# Mutations in a minibinder against A7UA95

The target is the protein with UniProt accession A7UA95.

Target sequence, possibly a single domain: ASLSLLSISDLVPDLQFIFFWMSNAIEILYFIQQKSPAYMQTIELMDDKAGSKESLLSATISANEEAMTILEEVIMYTFQQCVYYITKTLYVVLPGLLDCNPFGTEPSSEQCRRAAGVCVCAVCVMPEAVRRVVSVFQTTSDLLQQYQVHSEIQSQMFAYLFFFTNVSLFNQLIDKGPARGWFQRSRVLQIQASVKILLDWAKGAGHNHLAQKFFAKFCSTVTILASPPQQLSQMSWKALCAEHPSLKPVQLHRILTQYQLMAELGPLPIWQPSSEDEAYIYRTVDLLESFENH

Starting minibinder sequence: SDEAERMAEDARRMIEEAQRLAEQGNHEEAIRLLTEAAEIAARSGDPYLIAKVALEAIIIALQTGDEDVIRRAEEALRRARELMRS

Predicted complex (target, then binder):
């Protein structure tokens, strides 16, 4: 049924169809924008024998505005369809990042070392779960380049994909983490290493700034959870809020609570929320993030 | 020229008729008419008219589930783009 989701490679024909029409709509929009001023000047230079010149110019302006509006709607529609298909796949593969072990001793790591004398191949240590996530991002990048989609649209698409990744991973960690043991320090360090592989991909692909901005909440969460107790216990609530502005007070409070349980720490006075934040935390029921970008 | 203006009016009428055909569900005939309109629009020198043909082909392709209609819309779009570049 609808949850028997495909790998990204199974969706490539559908994505190629949508990217083809989206890229053509974008090209037509730019063609109109580039050519309309010159054509309007041509009309203004015409001999106005019958007094029809002003009517023609008005009709041309109106027709241009109508066409551009429809093209913008087509571009938005096709963009949303692409995002729908890609995130449907991404939703299925992202949970694997929370369960995989990027530190595992794989034969390929040993084989790379022996074959080259000194192994510098990062691919040899990439778990299958991480590879599936990176494949979604890489395939998306390849398709956008294949159809020469405008860089502004590419940036918007990756911004949304990082936002989606952020929300999906954060919500699953918060919701399922206690039962799945994901707050244990060894597990958090493994998650941090897996996330680093994705962030390295983003940097190499030229999207580091988008990842930093839109993947911030999950990355901050992992940074806090990976911190040594001696360092974290010395940071006040106010300092933690300032260092991690992507986290809402209720979210930071829950993360610190899980950290205390994992590290077998009792309540720390230094982590007591400010009076302002405490009132917010008490009234707030929304711990999870929304996939809707308000 | 006066002939270019006549061609522009002819192309507009053909595009409007194609729109009516598409609204009636007659997508194959709409695409055929758009293909003819593109050639006339190119000779008119009006860049909007060629772009309008391409836009209507895109709309039909996105609305239909018929693979044959989609293929014909792709052909019409490809031709319109060629004319836009000349």
């Amino acid at each position: 049924a609808s949850l028997s989701l495909l790998s990204i490679s199974d969706l490539v024909p559908d994505l190629q169809f949508i990217f083809f029409w989206m890229s053509n709509a974008i090209e037509i929009l730019y063609f109109i924008q580039q050519k309309s001023p010159a054509y309007m000047q041509t009309i203004e230079l015409m001999d106005d024998k019958a007094g029809s010149k002003e009517s023609l110019l008005s009709a041309t302006i109106s027709a241009n505005e109508e066409a551009m509006t429809i093209l913008e709607e087509v571009i938005m529609y096709t963009f949303q369809q692409c995002v729908y298909y890609i995130t449907k796949t991404l939703y299925v593969v992202l949970p694997g990042l929370l369960d995989c072990n990027p530190f595992g001793t794989e034969p390929s790591s040993e084989q790379c070392r022996r074959a080259a004398g000194v192994c510098v191949c990062a691919v040899c240590v990439m778990p299958e779960a991480v590879r599936r996530v990176v494949s979604v991002f890489q395939t998306t990048s390849d398709l956008l380049q294949q159809y020469q989609v405008h860089s502004e649209i590419q940036s918007q698409m990756f911004a949304y994909l990082f936002f989606f990744t952020n929300v999906s991973l954060f919500n699953q960690l918060i919701d399922k983490g206690p039962a799945r043991g994901w707050f244990q320090r060894s597990r958090v360090l493994q998650i941090q290493a897996s996330v680093k592989i994705l962030l390295d991909w983003a940097k190499g692909a030229g999207h580091n700034h988008l990842a930093q901005k839109f993947f911030a909440k999950f990355c901050s969460t992992v940074t806090i959870l990976a911190s040594p107790p001696q360092q974290l216990s010395q940071m006040s609530w106010k300092a933690l809020c300032a260092e991690h502005p992507s986290l809402k007070p209720v979210q930071l409070h829950r993360i610190l609570t899980q950290y205390q349980l994992m590290a077998e720490l009792g309540p720390l006075p230094i982590w007591q929320p400010s009076s302002e934040d405490e009132a917010y935390i008490y009234r707030t029921v929304d711990l999870l993030e929304s996939f809707e970008n308000h | 020229s006066d002939e270019a203006e006549r061609m522009a009016e002819d192309a507009r009428r053909m595009i409007e008729e194609a729109q009516r055909l598409a609204e009636q569900g007659n997508h194959e005939e709409a695409i055929r008419l758009l293909t003819e309109a593109a050639e006339i629009a190119a000779r008119s020198g009006d860049p909007y008219l060629i772009a309008k043909v391409a836009l209507e082909a895109i709309i039909i392709a996105l609305q239909t589930g018929d693979e044959d209609v989609i293929r014909r819309a792709e052909e019409a779009l490809r031709r319109a783009r060629e004319l836009m570049r000349s």

All structures, and all judgments of whether a mutation strengthens, weakens or preserves binding, are computed rather than measured.

## Trial 1: A51→M/L55→Q/R85→H

With A51→M/L55→Q/R85→H, predicted affinity for the target falls. The binder's helix 3 gains bulk at position 51 and polarity at 55, while helix 4 loses an arginine. Neither design is placed reliably on the target, so contacts cannot explain the decline. The starting design remains the running best.

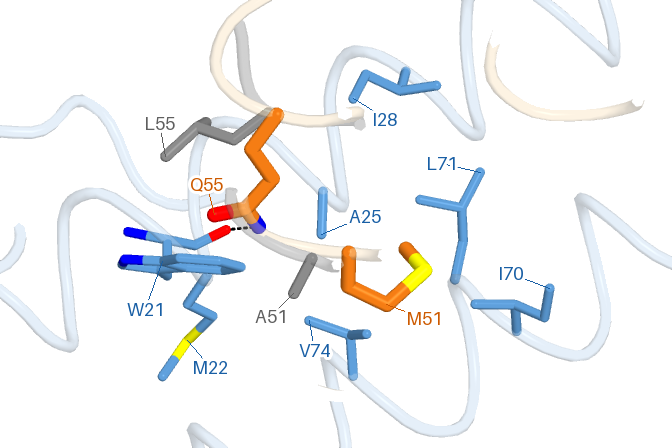
L55→Q and A51→M, with the old binder overlaid on the new pose, old side chains in gray, new ones in orange, and target residues including W21, I28 and L71 in blue. Dashes in these pictures mark polar contacts in a single prediction; the text follows the consensus of the predictions, so the two can differ.

## Trial 2: R12→F/P47→I/A51→F/R81→N

The computed binding call for R12→F/P47→I/A51→F/R81→N is a loss. The binder gains hydrophobic bulk and gives up positive charge, but its placement is still uncertain and offers no structural explanation. The mutations are discarded.

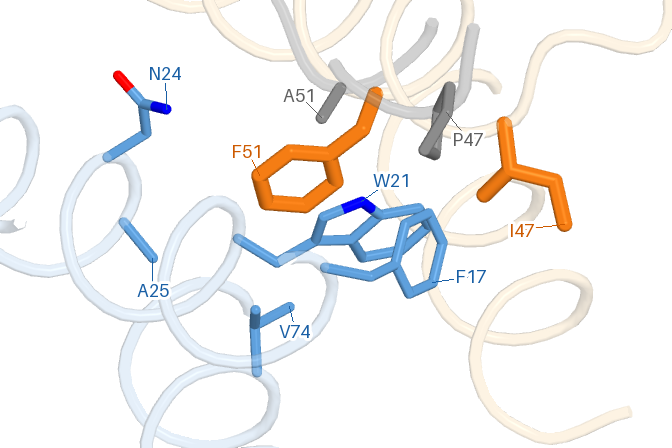
A51→F and P47→I near target F17, W21 and N24, with the old binder overlaid on the new pose.

## Trial 3: T35→L/E56→T/I59→V/A76→V

T35→L/E56→T/I59→V/A76→V produces much tighter predicted binding and becomes the running best. The binder now adopts a defined pose, yet its V59 only grazes target I70 and V74, and its L35, T56 and V76 make no persistent contact with the target. The benefit may be indirect, perhaps through better packing of the binder's own helices, and cannot be assigned to any single mutation.

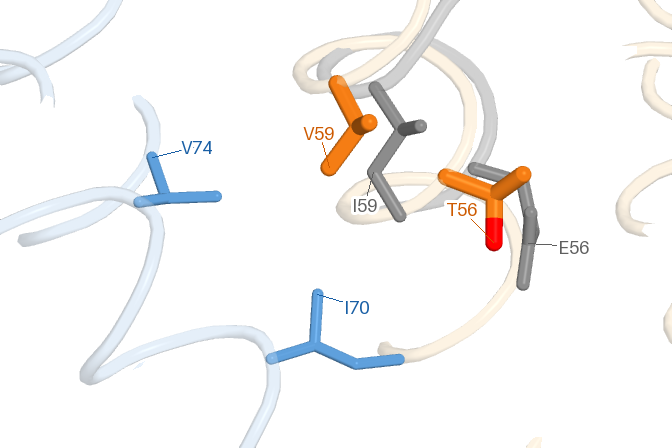
I59→V and E56→T, shown with target I70 and V74.

## Trial 4: A57→S/R81→K

A57→S/R81→K seems to leave modelled affinity intact and is not kept. Binder position 57 does not engage the target as either residue. K81 preserves the arginine's hydrogen bond to target N24 and salt bridge with target E27, and also rests against E27, suggesting that either cation suits this polar patch.

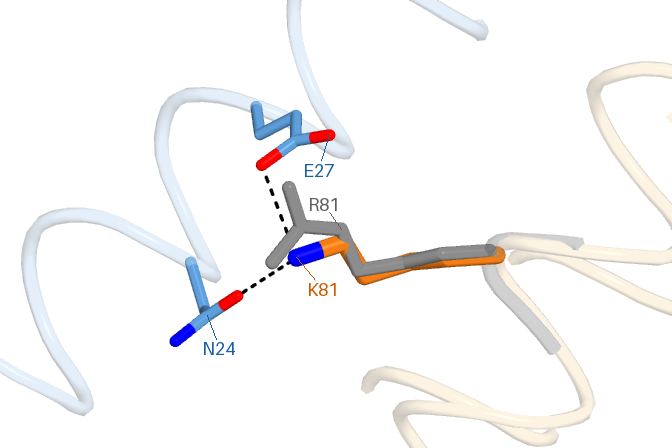
R81→K beside target N24 and E27.

## Trial 5: P47→W/M84→I

With P47→W/M84→I, predicted affinity falls sharply, and the running best stands. Binder P47 lies against target F31, K35 and Y39; tryptophan keeps these partners and adds I32. Binder position 84 touches target F31 before and after. However, binder Y48 loses its packing against target I32 and S36, and binder D46 leaves target Y39. The large indole may displace its neighbours, although the β-branched isoleucine could also fit helix 4 poorly.

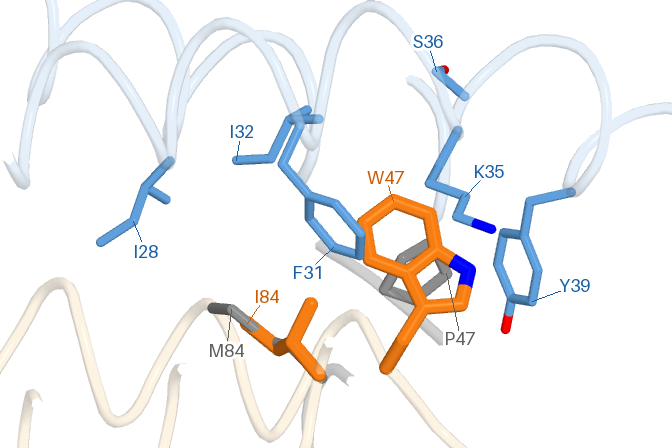
P47→W and M84→I, shown with target F31, I32, K35 and Y39.

## Trial 6: Q63→K/R81→K

The computed binding call for Q63→K/R81→K is a slight gain, and both mutations enter the running best. Binder K81 retains the polar bonds to target N24 and E27, while position 63 has no lasting target contact in either form. Elsewhere, binder K52 now meets target E66, and binder M84 meets target I28. Added positive charge may suit this acidic target, but Q63→K is not tested alone.

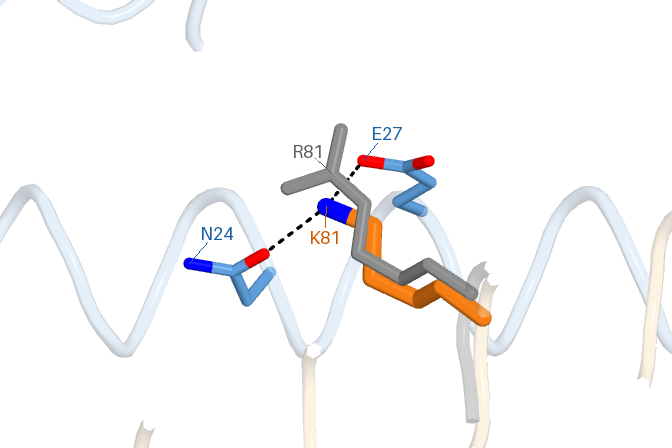
R81→K, shown with target N24 and E27.

## Trial 7: A38→V/L55→I/I60→L

A38→V/L55→I/I60→L produces essentially unaltered binding in the prediction and is set aside. Binder L55 occupies a hydrophobic patch formed by target A25, I28, A67, I70 and L71. Isoleucine gives up A25 and I28, while binder positions 38 and 60 stay off the interface. Binder Y48 gains a hydrogen bond to target N64 but loses packing against target S36, so small changes may cancel.

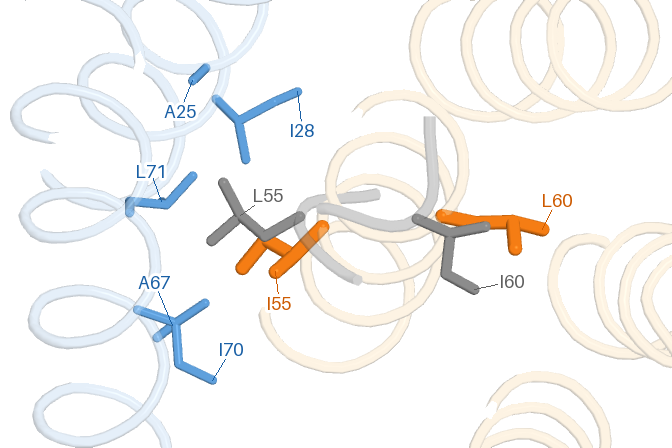
L55→I and I60→L, shown with target A25, I28, A67, I70 and L71.

## Trial 8: E9→L/L55→I

E9→L/L55→I seems to preserve predicted affinity, leaving the running best unchanged. Position 9, in the binder's helix 1, has no stable target partner before or after. Binder I55 loses target A25 but this time keeps I28, along with A67, I70 and L71. The patch appears to accept either aliphatic isomer.

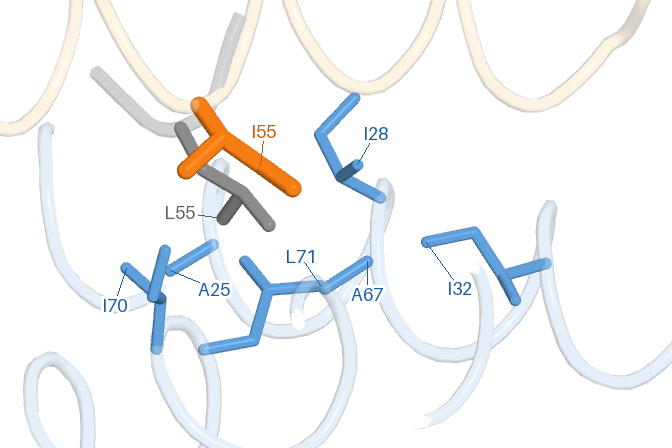
L55→I among target I28, A67, I70 and L71.

## Trial 9: L62→F/K63→Q

With L62→F/K63→Q, modelled affinity falls, and the pair is dropped. Binder L62 sits against target W21, Y77 and T78, and phenylalanine additionally reaches F17. Further along helix 3, binder Y48 loses target A63, and binder K52 loses its packing against target E66 and A67. The larger ring may shift the helix, though removing the charge at binder position 63, which has no steady partner, could contribute.

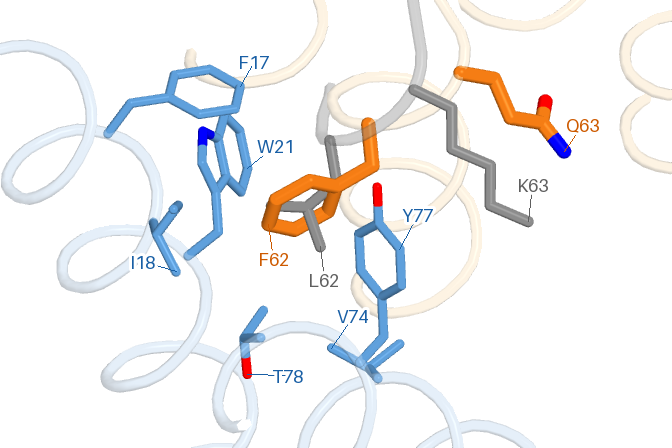
L62→F and K63→Q, shown with target F17, W21, Y77 and T78.

## Trial 10: V59→M/K63→Q

The computed binding call for V59→M/K63→Q is no change, so neither mutation is retained. Where binder V59 only brushes target I70 and V74, methionine lies against target E73 and V74, and binder Q63 reaches target Y77. Binder E74 meanwhile loses target F20. Extra contact at this apparent edge of the interface brings no evident net benefit.

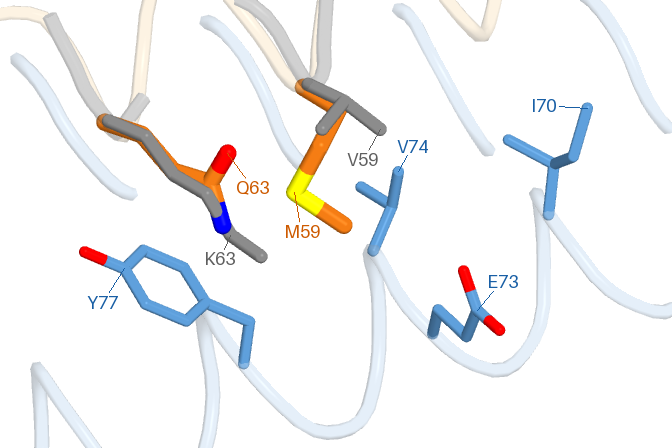
V59→M and K63→Q beside target I70, E73, V74 and Y77.

## Trial 11: E9→L/I50→L/A51→V/L55→I/I60→L

E9→L/I50→L/A51→V/L55→I/I60→L produces slightly tighter predicted binding, and the whole set joins the running best. Binder A51 touches only target I32, whereas valine also reaches I28 and F31. Binder position 50 releases target F31, I55 keeps target A67, I70 and L71 but not A25 or I28, and L9 and L60 stay off the interface. Binder Y48 gains a hydrogen bond to target N64, while binder K52 loses its salt bridge with target E66.

Only I50→L and A51→V are absent from the earlier neutral trials. A modest increase in bulk at position 51 plausibly fills hydrophobic space, but its effect is not isolated.

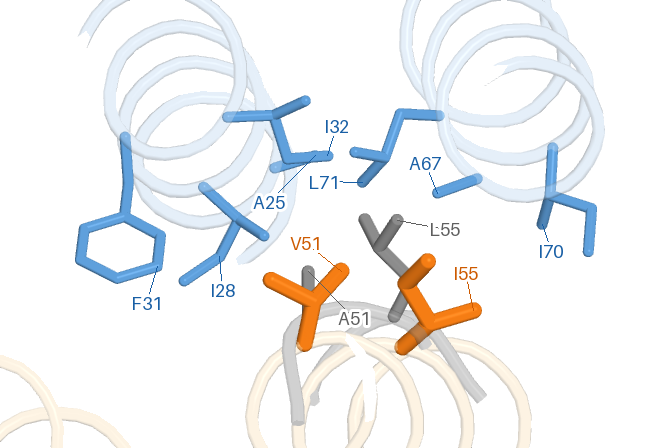
L55→I and A51→V, shown with target I28, F31, I32, A67, I70 and L71.

## Trial 12: A38→V/G45→N/K63→Q

A38→V/G45→N/K63→Q seems to leave computed affinity intact and is not carried forward. Binder loop position 45 only skims target Y39 as either glycine or asparagine, and positions 38 and 63 have no persistent target partners. Their peripheral locations may explain the tolerance, despite some lost packing along helix 3.

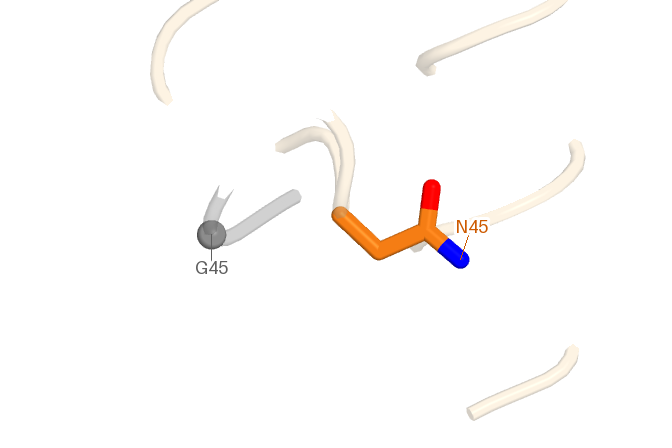
G45→N, with no target residue near enough to be drawn.

## Trial 13: A38→V/K63→Q/R78→W

With A38→V/K63→Q/R78→W, predicted affinity stays about where it was, and the running best stands. Of the mutated binder positions, only 78 acquires a partner, as its tryptophan meets target F20. Binder P47, Y48 and V51 lose target F31, I32 and I28, respectively, which may offset the new aromatic contact.

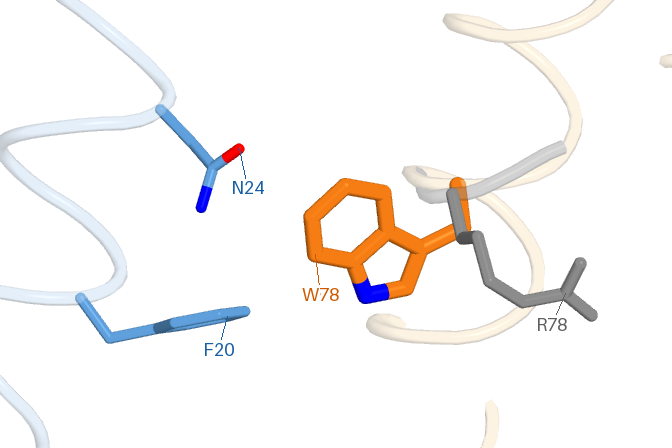
R78→W near target F20 and N24.

## Trial 14: A54→M/E74→V

The computed binding call for A54→M/E74→V is a large loss, and the pair is rejected. Binder position 54 still touches target I28, and binder position 74 still touches target F20 and W21, so their own contacts explain little. Binder P47 and V51 lose target F31, and binder Y48 loses target I32. Methionine may wedge the helices apart where alanine fits closely, or valine may be a poor substitute for the longer, helix-favoring glutamate.

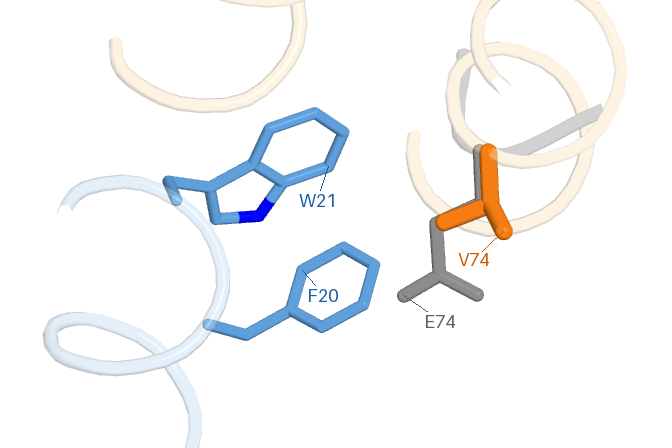
E74→V beside target F20 and W21.

## Trial 15: Y48→R/L62→W

Y48→R/L62→W seems to diminish predicted affinity greatly and is discarded. In the running best, binder Y48 nestles among target I32, Y39, T60, A63 and N64 and hydrogen-bonds to S36 and N64, while binder L62 meets target F17, W21 and T78. The mutant can no longer be placed with confidence. Arginine probably cannot reproduce the fit of tyrosine's ring and hydroxyl, and tryptophan, like phenylalanine earlier, may be too large at position 62. The two effects cannot be separated.

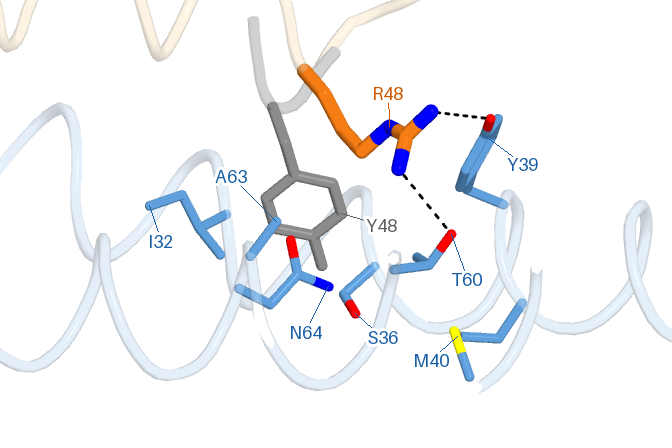
Y48→R, shown with target I32, S36, Y39, T60, A63 and N64.

## Final design and target preferences

The best design comes from trial 11 and also carries the mutations of trials 3 and 6. It has a confidently modelled interface and is predicted to bind far better than the starting design.

Final sequence: SDEAERMALDARRMIEEAQRLAEQGNHEEAIRLLLEAAEIAARSGDPYLLVKVAITAIVLALKTGDEDVIRRAEEVLRRAKELMRS

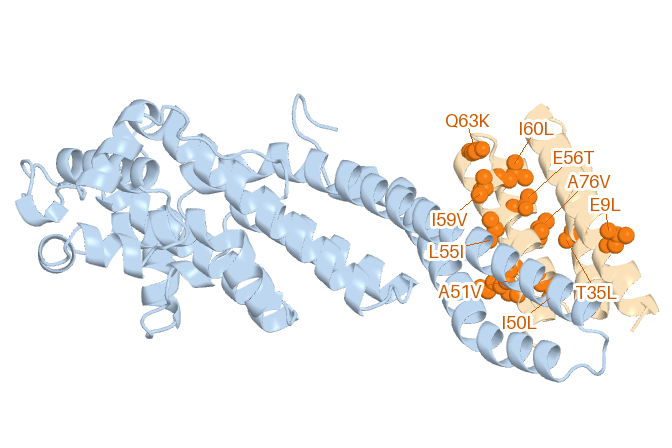
The final complex, with the target in pale blue, the binder in pale orange, and side chains that differ from the start as orange spheres.

The predictions favor a mostly hydrophobic face on binder helices 3 and 4, laid against the target's helices. At one end, binder P47 meets target F31 and Y39, and binder Y48 combines aromatic packing with hydrogen bonds to target S36 and N64. In the middle, small or aliphatic side chains fit: binder V51, A54 and M84 gather around target I28, and leucine or isoleucine at 55 covers target A67, I70 and L71.

At the other end, binder I58, A61, L62, I70, E74 and L77 cover the aromatic cluster of target F17, F20 and W21. The polar edge favors cations, with binder K81 and R85 pairing with target E27 and K81 also hydrogen-bonding to target N24.

The predictions disfavor replacing binder Y48 or placing bulky residues at binder positions 47, 54 and 62, although each warning rests on combined mutations. Added contact alone is a poor guide, since the largest predicted gain comes from residues that scarcely reach the target.